The target is a cupin type-2 domain-containing protein from Hyphomicrobiales.

Target sequence: MMPQKDVQISVSTYDIPAGAKLPEHKHPHPRYGYMQSGTLRVTNLDVNKTETYSAGSFILEAVDQWHKAENIGSEPVKLLVIDVKPKGAVATVLKAD

Starting nanobody, numbered sequentially along the chain: EVQLVESGGGLVQPGGSLRLSCTTSTSLGNTKLIGWYRQAPGKQRELVASIRRSGKIKYADSMKGRFTISRDNARNTVFLEMNNLTTEDTAVYYCNADVWITEFIVIDYWGQGTQVTVSS

The two are predicted to dock like this:
């Protein structure tokens, strides 16, 4: 019988200033987003699909897929984020330099 | 807020050399990517050279062999050495950096530019 890992559910808020970018990254574990304000463009590089999210939208991020994001609006993006992952696991992996 | 300050531009004769400097108000270790762009009148801004935090360097193909990018991490300064200049190199040269503001978010900063004029 394998040891059961503790699973954490973390709720965070992020503030992404106007003009800011999230370079290529992925989430090895489930992450869910809710757009509280602003306009975020997200490009999934694994499937070559780009979507734009605005206030009131949910972001259902694909597990372990490379993507990037940009605040394309003039106001800060306020994003509520829910991570479901093993205790101590990283939520985000940046693409190597 | 990060500031990028260029210096070293000026008037030079064809075949001459110039060294540009860009001093940052943040540690170079906080930059994802820093380098030089240029814009000639009536043309689009184009990459000249860049250096990543890792030290990996990229040059635009047309500048390869004549221009050298380097950095001094202790002085938070990036250099562009330009040799064998021609009138085609006349442009405003801009320092540009992607700077980490959190572990996962970058903001793109531009300097005000320094004029390089190659004329006899």
């Amino acid at each position: 019988m394998m040891p059961q890992k503790d699973v954490q559910i973390s709720v965070s808020t992020y503030d992404i200033p106007a003009g800011a970018k999230l370079p290529e990254h992925k989430h090895p574990h489930p992450r869910y987003g809710y757009m509280q304000s602003g306009t975020l463009r997200v490009t999934n590089l694994d499937v070559n699909k780009t979507e734009t999210y605005s206030a009131g939208s949910f972001i259902l991020e694909a597990v372990d897929q490379w993507h990037k994001a940009e605040n394309i609006g003039s106001e800060p993006v306020k994003l509520l984020v829910i991570d479901v992952k093993p205790k101590g696991a990283v939520a985000t992996v940046l693409k190597a330099d | 807020e990060v500031q990028l300050v260029e210096s070293g531009g000026g008037l030079v004769q064809p075949g001459g050399s110039l060294r540009l400097s860009c001093t940052t108000s943040t540690s170079l270790g906080n930059t994802k990517l820093i380098g030089w762009y240029r814009q000639a009148p009536g043309k689009q801004r184009e990459l000249v050279a860049s250096i990543r935090r890792s030290g990996k360097i990229k040059y635009a193909d047309s500048m390869k062999g004549r221009f050298t990018i380097s950095r001094d991490n202790a002085r938070n300064t990036v250099f562009l050495e330009m040799n064998n200049l021609t009138t085609e190199d006349t442009a405003v040269y801009y320092c540009n950096a992607d700077v980490w503001i959190t572990e996962f978010i970058v903001i793109d900063y531009w300097g005000q530019g320094t004029q390089v004029t190659v004329s006899s």

All structures here are predicted, and every verdict on binding is computed from their interfaces rather than measured.

## Variant 1: the CDR3 pair 104 and 105

Phe104Asn and Ile105Val make the nanobody underperform the starting design in silico by a wide margin. Originally, Phe104 rests against target Thr92 and Leu94, and Ile105 against target Ile16 and Leu22. The variant cannot be placed reliably, perhaps because a polar amide and a shorter branch cover these largely nonpolar surfaces poorly.

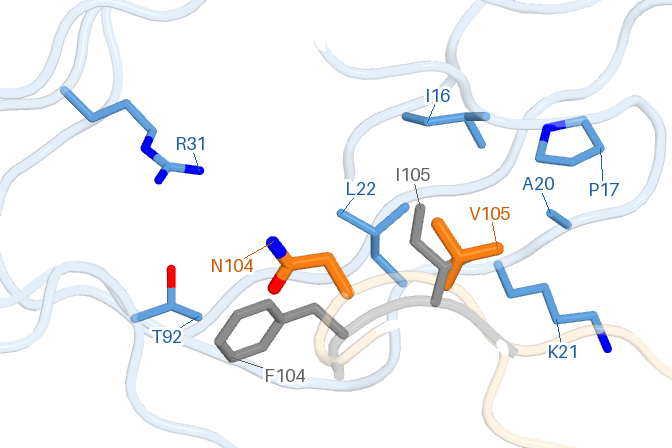
Phe104Asn and Ile105Val overlaid on the earlier pose near target Ile16, Leu22 and Thr92, with old side chains gray, new ones orange and target residues blue. Each close-up shows one of several predicted models, with close polar atoms joined by dashes; the text goes by what most predictions agree on, which may be fewer bonds.

## Variant 2: positions 53, 54 and 101

Arg53Lys and Ser54Leu in CDR2, with Ile101Leu in CDR3, are predicted to impair binding. In the current lead, still the starting design, Arg53 grazes the target's C-terminal Asp97, Ser54 hydrogen-bonds to it, and Ile101 lies against target Pro17. Leucine has no hydroxyl for that bond, a possible cause, although the new pose is too uncertain to tell.

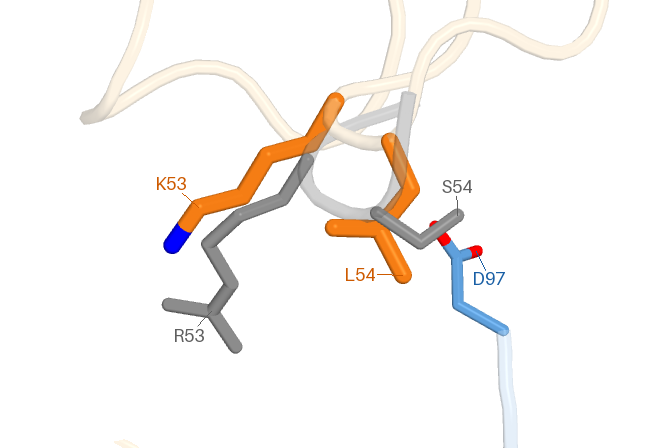
Arg53Lys and Ser54Leu beside target Asp97.

## Variant 3: positions 52, 54 and 104

A large predicted loss of binding follows Arg52Leu, Ser54Leu and Phe104Trp. The leucines remove CDR2's salt bridge and hydrogen bond to target Asp97, offering hydrocarbon to a carboxylate, while tryptophan brings a larger ring to target Thr92 and Leu94. Either change could be costly, and no dependable pose emerges.

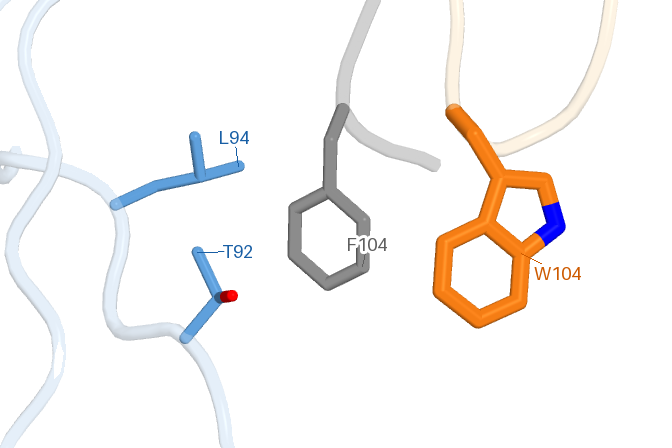
Phe104Trp overlaid on the earlier pose, with target Thr92 and Leu94.

## Variant 4: along CDR3

With Ile101Lys, Phe104Leu and Val106Leu, the design underperforms in silico. Lys101 stays against target Pro17 and adds a hydrogen bond to the backbone of target Asp15. Leu104 keeps target Thr92 but exchanges Leu94 for Tyr14, Leu22 and His25. Leu106, like valine, forms a backbone-to-backbone hydrogen bond with target Lys21 and packs against Lys21 and Pro23.

Elsewhere, binder Ser54 loses its packing with target Asp97, and binder Ile107 with target Ala20. The contacts do not clearly explain the decline, a reminder that new interactions need not add up to a better interface.

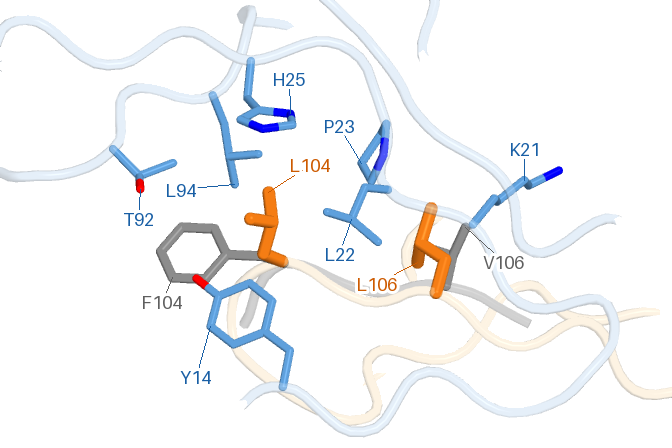
Phe104Leu and Val106Leu among target Tyr14, Lys21, Leu22, Pro23, His25, Thr92 and Leu94.

## Variant 5: positions 52 and 102

Arg52Ser in CDR2 and Thr102Gln in CDR3 are predicted to improve binding, and both enter the current lead. Serine trades the salt bridge with target Asp97 for a hydrogen bond, while neighbouring Ser54 stops packing there. Thr102 had no persistent partner, whereas the longer glutamine hydrogen-bonds to the backbone of target Asp15, in a strand. That added reach may contribute, but neither replacement is tested alone.

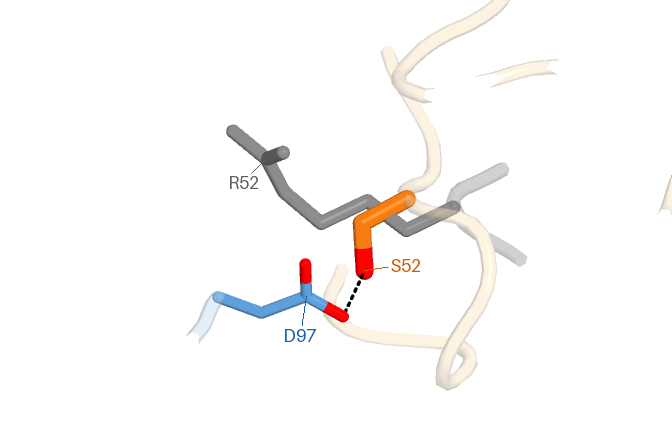
Arg52Ser next to target Asp97.

## Variant 6: positions 101 and 106

The combination of Ile101Val and Val106Gln underperforms the current lead heavily in silico. Valine shortens the side chain that meets target Pro17, and glutamine puts a flexible, polar group where Val106 fits against target Lys21 and Pro23. Poorer nonpolar packing is a plausible reading, but the variant's position on the target is unresolved.

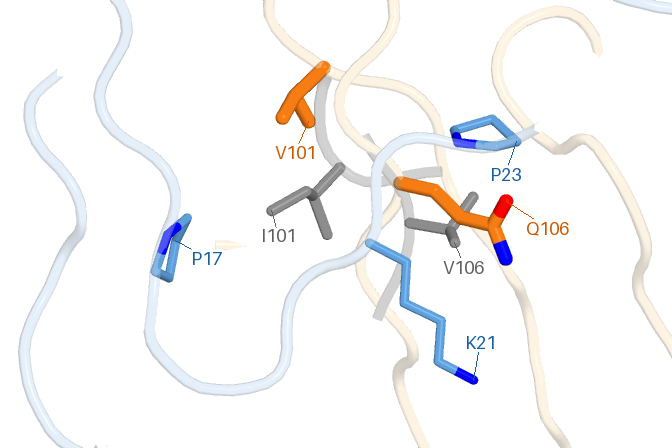
Ile101Val and Val106Gln with target Pro17, Lys21 and Pro23.

## Variant 7: positions 32 and 104

Lys32Phe in CDR1 and Phe104Val in CDR3 are predicted to impair binding severely. Lys32 lay against target Pro23, and Phe104 covered target Thr92 and Leu94. An aromatic ring can suit a proline, but valine may leave the other patch underfilled. Without a trustworthy pose, these effects cannot be separated.

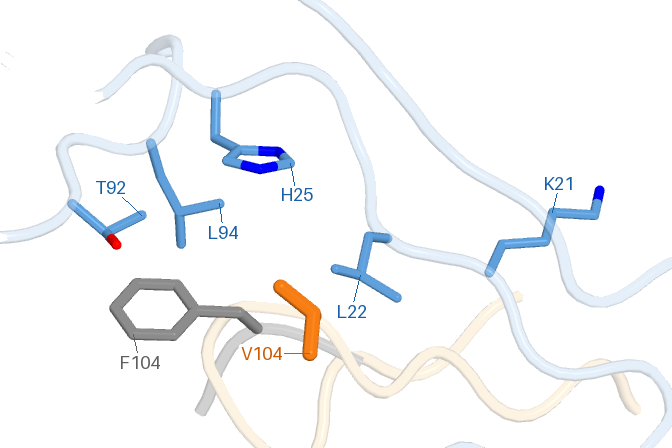
Phe104Val overlaid on the earlier pose near target Leu22, Thr92 and Leu94.

## Variant 8: another pairing at 104 and 105

Phe104Val with Ile105Asp underperforms by a long way in silico. Besides removing the ring from target Thr92 and Leu94, it puts a charge where Ile105 meets target Leu22. No reliable complex is predicted, consistent with the cost of stripping water from a carboxylate beside a hydrocarbon.

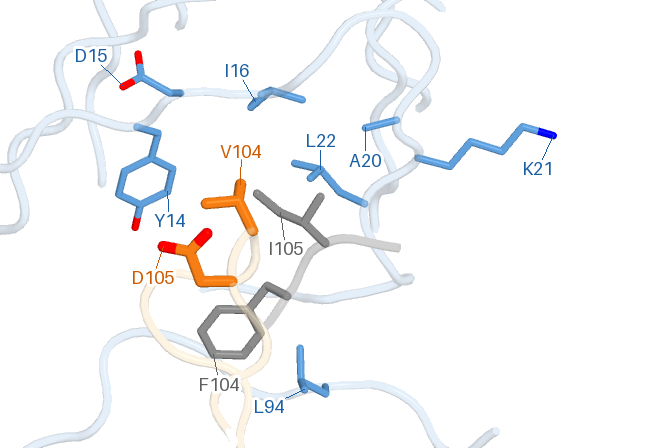
Phe104Val and Ile105Asp near target Tyr14, Ile16, Leu22 and Leu94.

## Variant 9: positions 32, 104 and 107

Lys32Tyr, Phe104Pro and Ile107His together outperform the current lead in silico and are carried forward. Tyr32 keeps the contact with target Pro23, extends to Leu94 and Ala96, and hydrogen-bonds to the backbone of target Lys95 and Ala96. Its ring and hydroxyl suit a tail that presents both hydrocarbon and polar backbone.

Position 104 moves from target Thr92 and Leu94 to Tyr14 and Leu22, where proline's rigid ring may help set the shape of CDR3. His107 only brushes target Ala18, Gly19 and Ala20, whereas isoleucine packed against Pro17 and Ala20.

Binder Leu33, Ile105 and Asp108 gain packing with target Ala96, Tyr14 and Lys21, respectively, while binder Ser52 loses it with target Asp97 and binder Trp100 with target Pro23. The gain belongs to this whole rearrangement.

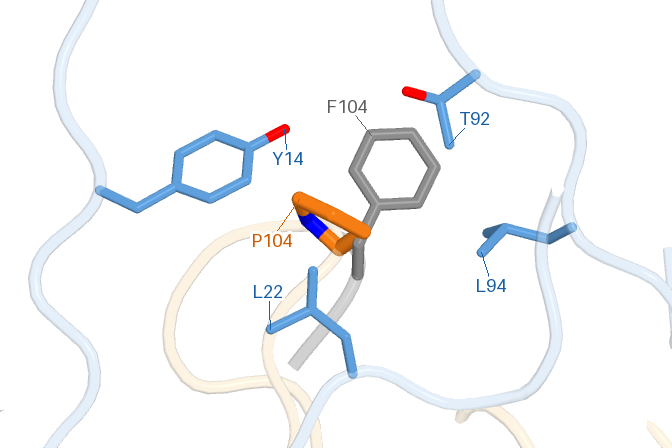
Phe104Pro among target Tyr14, Leu22, Thr92 and Leu94.

## Variant 10: positions 104 and 106

Predicted binding is sharply impaired by Pro104Leu and Val106Ala. Leucine releases the backbone constraint beside target Tyr14 and Leu22, and alanine offers less surface to target Lys21 and Pro23. Alanine could in principle keep the backbone hydrogen bond, so the lack of a settled pose may reflect loop shape or lost packing.

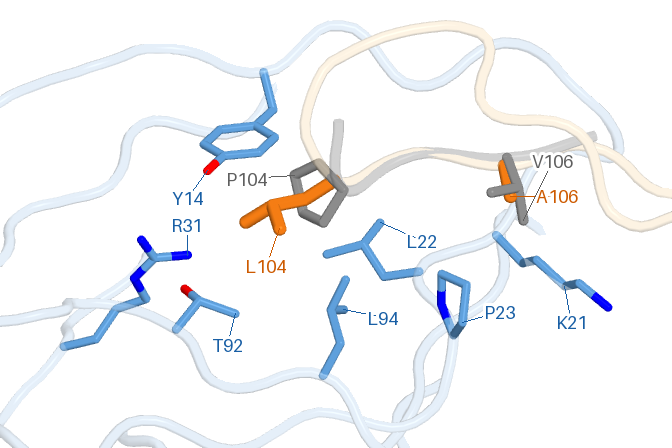
Pro104Leu and Val106Ala with target Tyr14, Lys21, Leu22 and Pro23.

## Variant 11: positions 32 and 54

Tyr32Phe and Ser54Pro underperform markedly in silico, leaving no credible pose. Phenylalanine lacks the hydroxyl that probably links Tyr32 to the backbone of target Lys95 and Ala96. Ser54 only skims target Ala96 and Asp97, but proline could distort CDR2. Both Phe32 variants fare poorly, which suggests a role for the hydroxyl without isolating it.

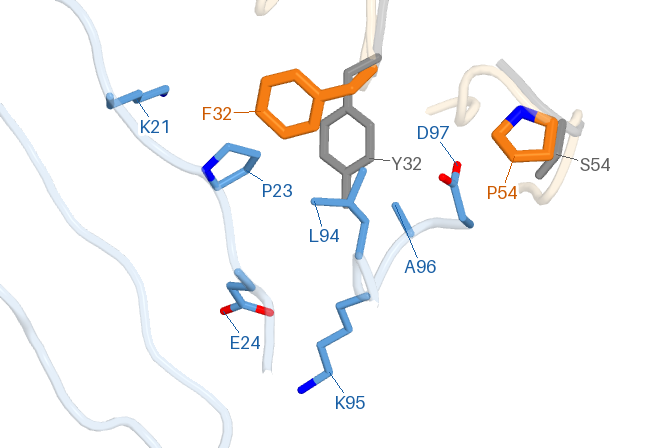
Tyr32Phe and Ser54Pro overlaid on the earlier pose near target Pro23, Lys95, Ala96 and Asp97.

## Variant 12: positions 54, 101 and 106

Ser54Phe, Ile101Thr and Val106Ser are predicted to impair binding greatly. A bulky ring replaces serine near the target's tail, while hydroxyl-bearing residues replace the hydrocarbon against target Pro17, Lys21 and Pro23. The placement is uncertain, but the chemistry appears mismatched at both sites.

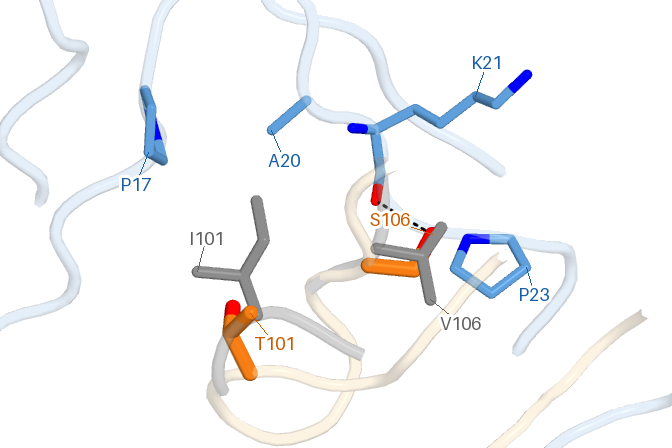
Ile101Thr and Val106Ser beside target Pro17, Ala20, Lys21 and Pro23.

## Variant 13: positions 54 and 106

In silico, Ser54Arg with Val106His underperforms the current lead substantially. Arginine might seem a natural partner for nearby target Asp97, yet no convincing complex results. It may be too large for this position, or histidine may fit target Lys21 and Pro23 less well than compact valine.

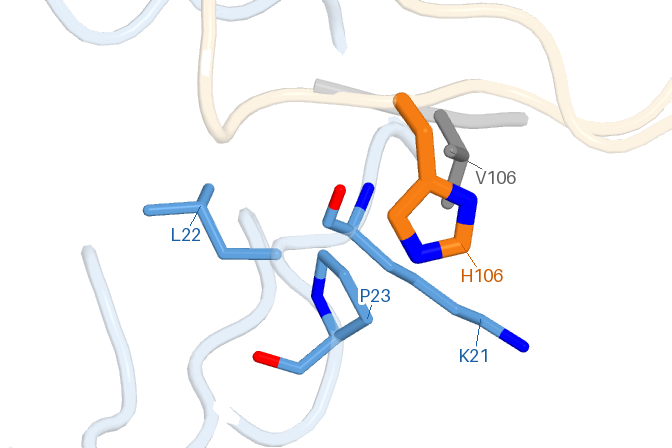
Val106His with target Lys21, Leu22 and Pro23.

## Variant 14: positions 100 and 108

Trp100Phe and Asp108Glu, both in CDR3, are predicted to improve binding and join the current lead. Phenylalanine preserves tryptophan's packing against target Leu94, so a smaller ring seems sufficient. Glu108 touches target Lys21 more lightly than aspartate did. These contacts offer no clear reason for the gain.

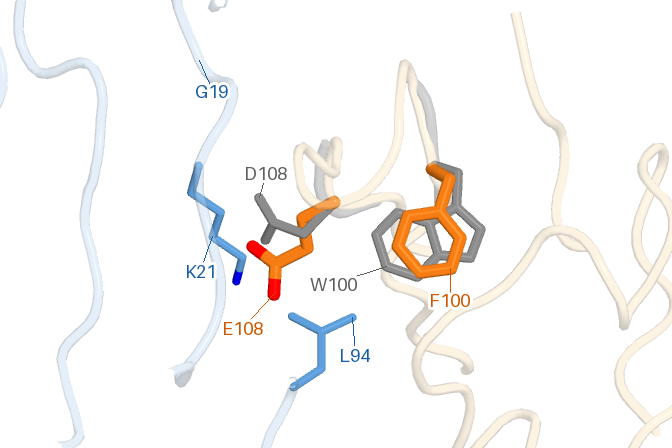
Trp100Phe and Asp108Glu with target Gly19, Lys21 and Leu94.

## Variant 15: positions 52 and 105

Ser52Arg and Ile105Arg cause the design to underperform drastically in silico. Ser52 now packs against target Ala96 and hydrogen-bonds to its backbone, and Ile105 sits among target Tyr14, Ile16 and Leu22. Arginine was tolerated at 52 in the starting design, so the charge in the hydrophobic patch is the likelier culprit, though no firm pose confirms this.

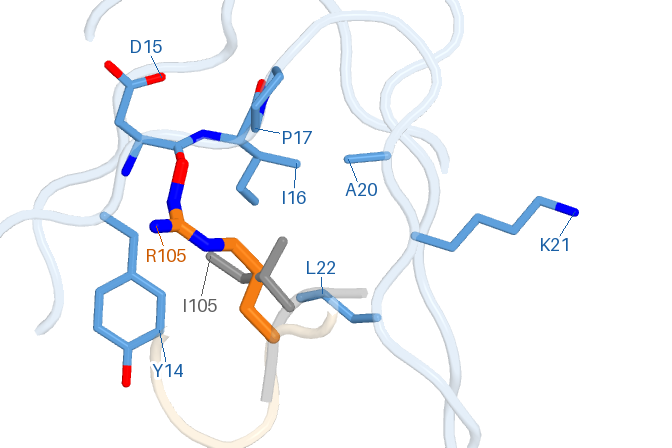
Ile105Arg near target Tyr14, Ile16 and Leu22.

## Variant 16: positions 33, 98 and 108

Leu33His in CDR1, with Asp98Leu and Glu108Asp in CDR3, is predicted to impair binding considerably. Binder Leu33 packed against target Ala96, binder Asp98 formed a salt bridge with target Lys21, and binder Glu108 grazed that lysine. None of the new residues holds a lasting contact. The pose shifts, and binder Tyr32 and Ser52 lose their hydrogen bonds to target Ala96. Since earlier leads carried Asp108, the other replacements are the stronger suspects.

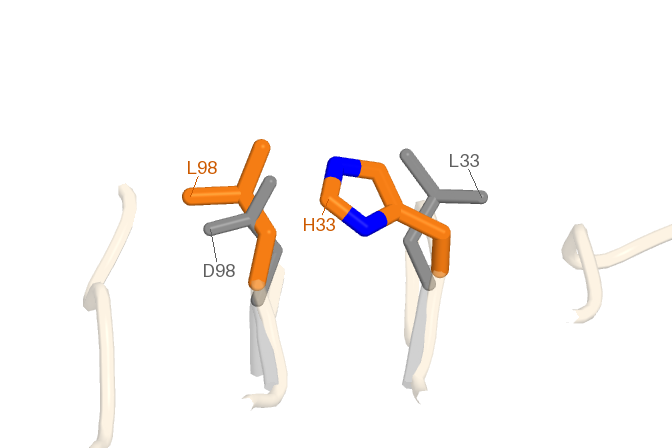
Leu33His and Asp98Leu, with the old binder overlaid on the new pose and no target residue near enough to draw.

## What the target asks of a binder

The best design is variant 14, which far outperforms the start in silico and has a confidently predicted interface. It carries Lys32Tyr, Arg52Ser, Trp100Phe, Thr102Gln, Phe104Pro, Ile107His and Asp108Glu.

Final sequence: EVQLVESGGGLVQPGGSLRLSCTTSTSLGNTYLIGWYRQAPGKQRELVASISRSGKIKYADSMKGRFTISRDNARNTVFLEMNNLTTEDTAVYYCNADVFIQEPIVHEYWGQGTQVTVSS

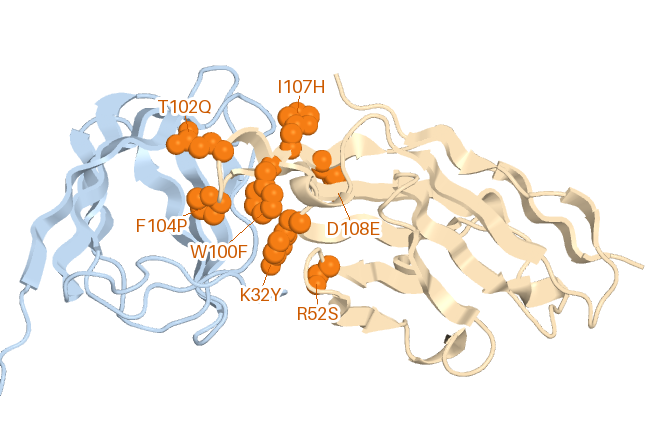
The final complex, with the target pale blue, the binder pale orange and side chains that differ from the start as orange spheres.

The predictions favor a mainly nonpolar CDR3 face. Pro104 meets target Tyr14, Leu22, Thr92 and Leu94, and Ile105 covers target Tyr14, Ile16 and Leu22. Phe100 and Ile101 flank them, against target Leu94 and Pro17, respectively. Val106 combines compact packing with a backbone hydrogen bond to target Lys21, whose charge is met by binder Asp98.

At the target's tail, they favor hydroxyl-bearing residues: Tyr32 bonds to the backbone of Lys95 and Ala96, and the small Ser52 and Ser54 to that of Ala96. Binder Leu33 and Lys56 also pack against Ala96. Target Asp97 pairs with binder Arg53, although binder Glu103 leaves a like charge nearby.

Because replacements came in groups, the cautions are inferences: avoid charge at 105, bulk or proline at 54, loss of the hydroxyl at 32 or the acid at 98, and departures from Ile101, Pro104 and Val106, even chemically conservative ones.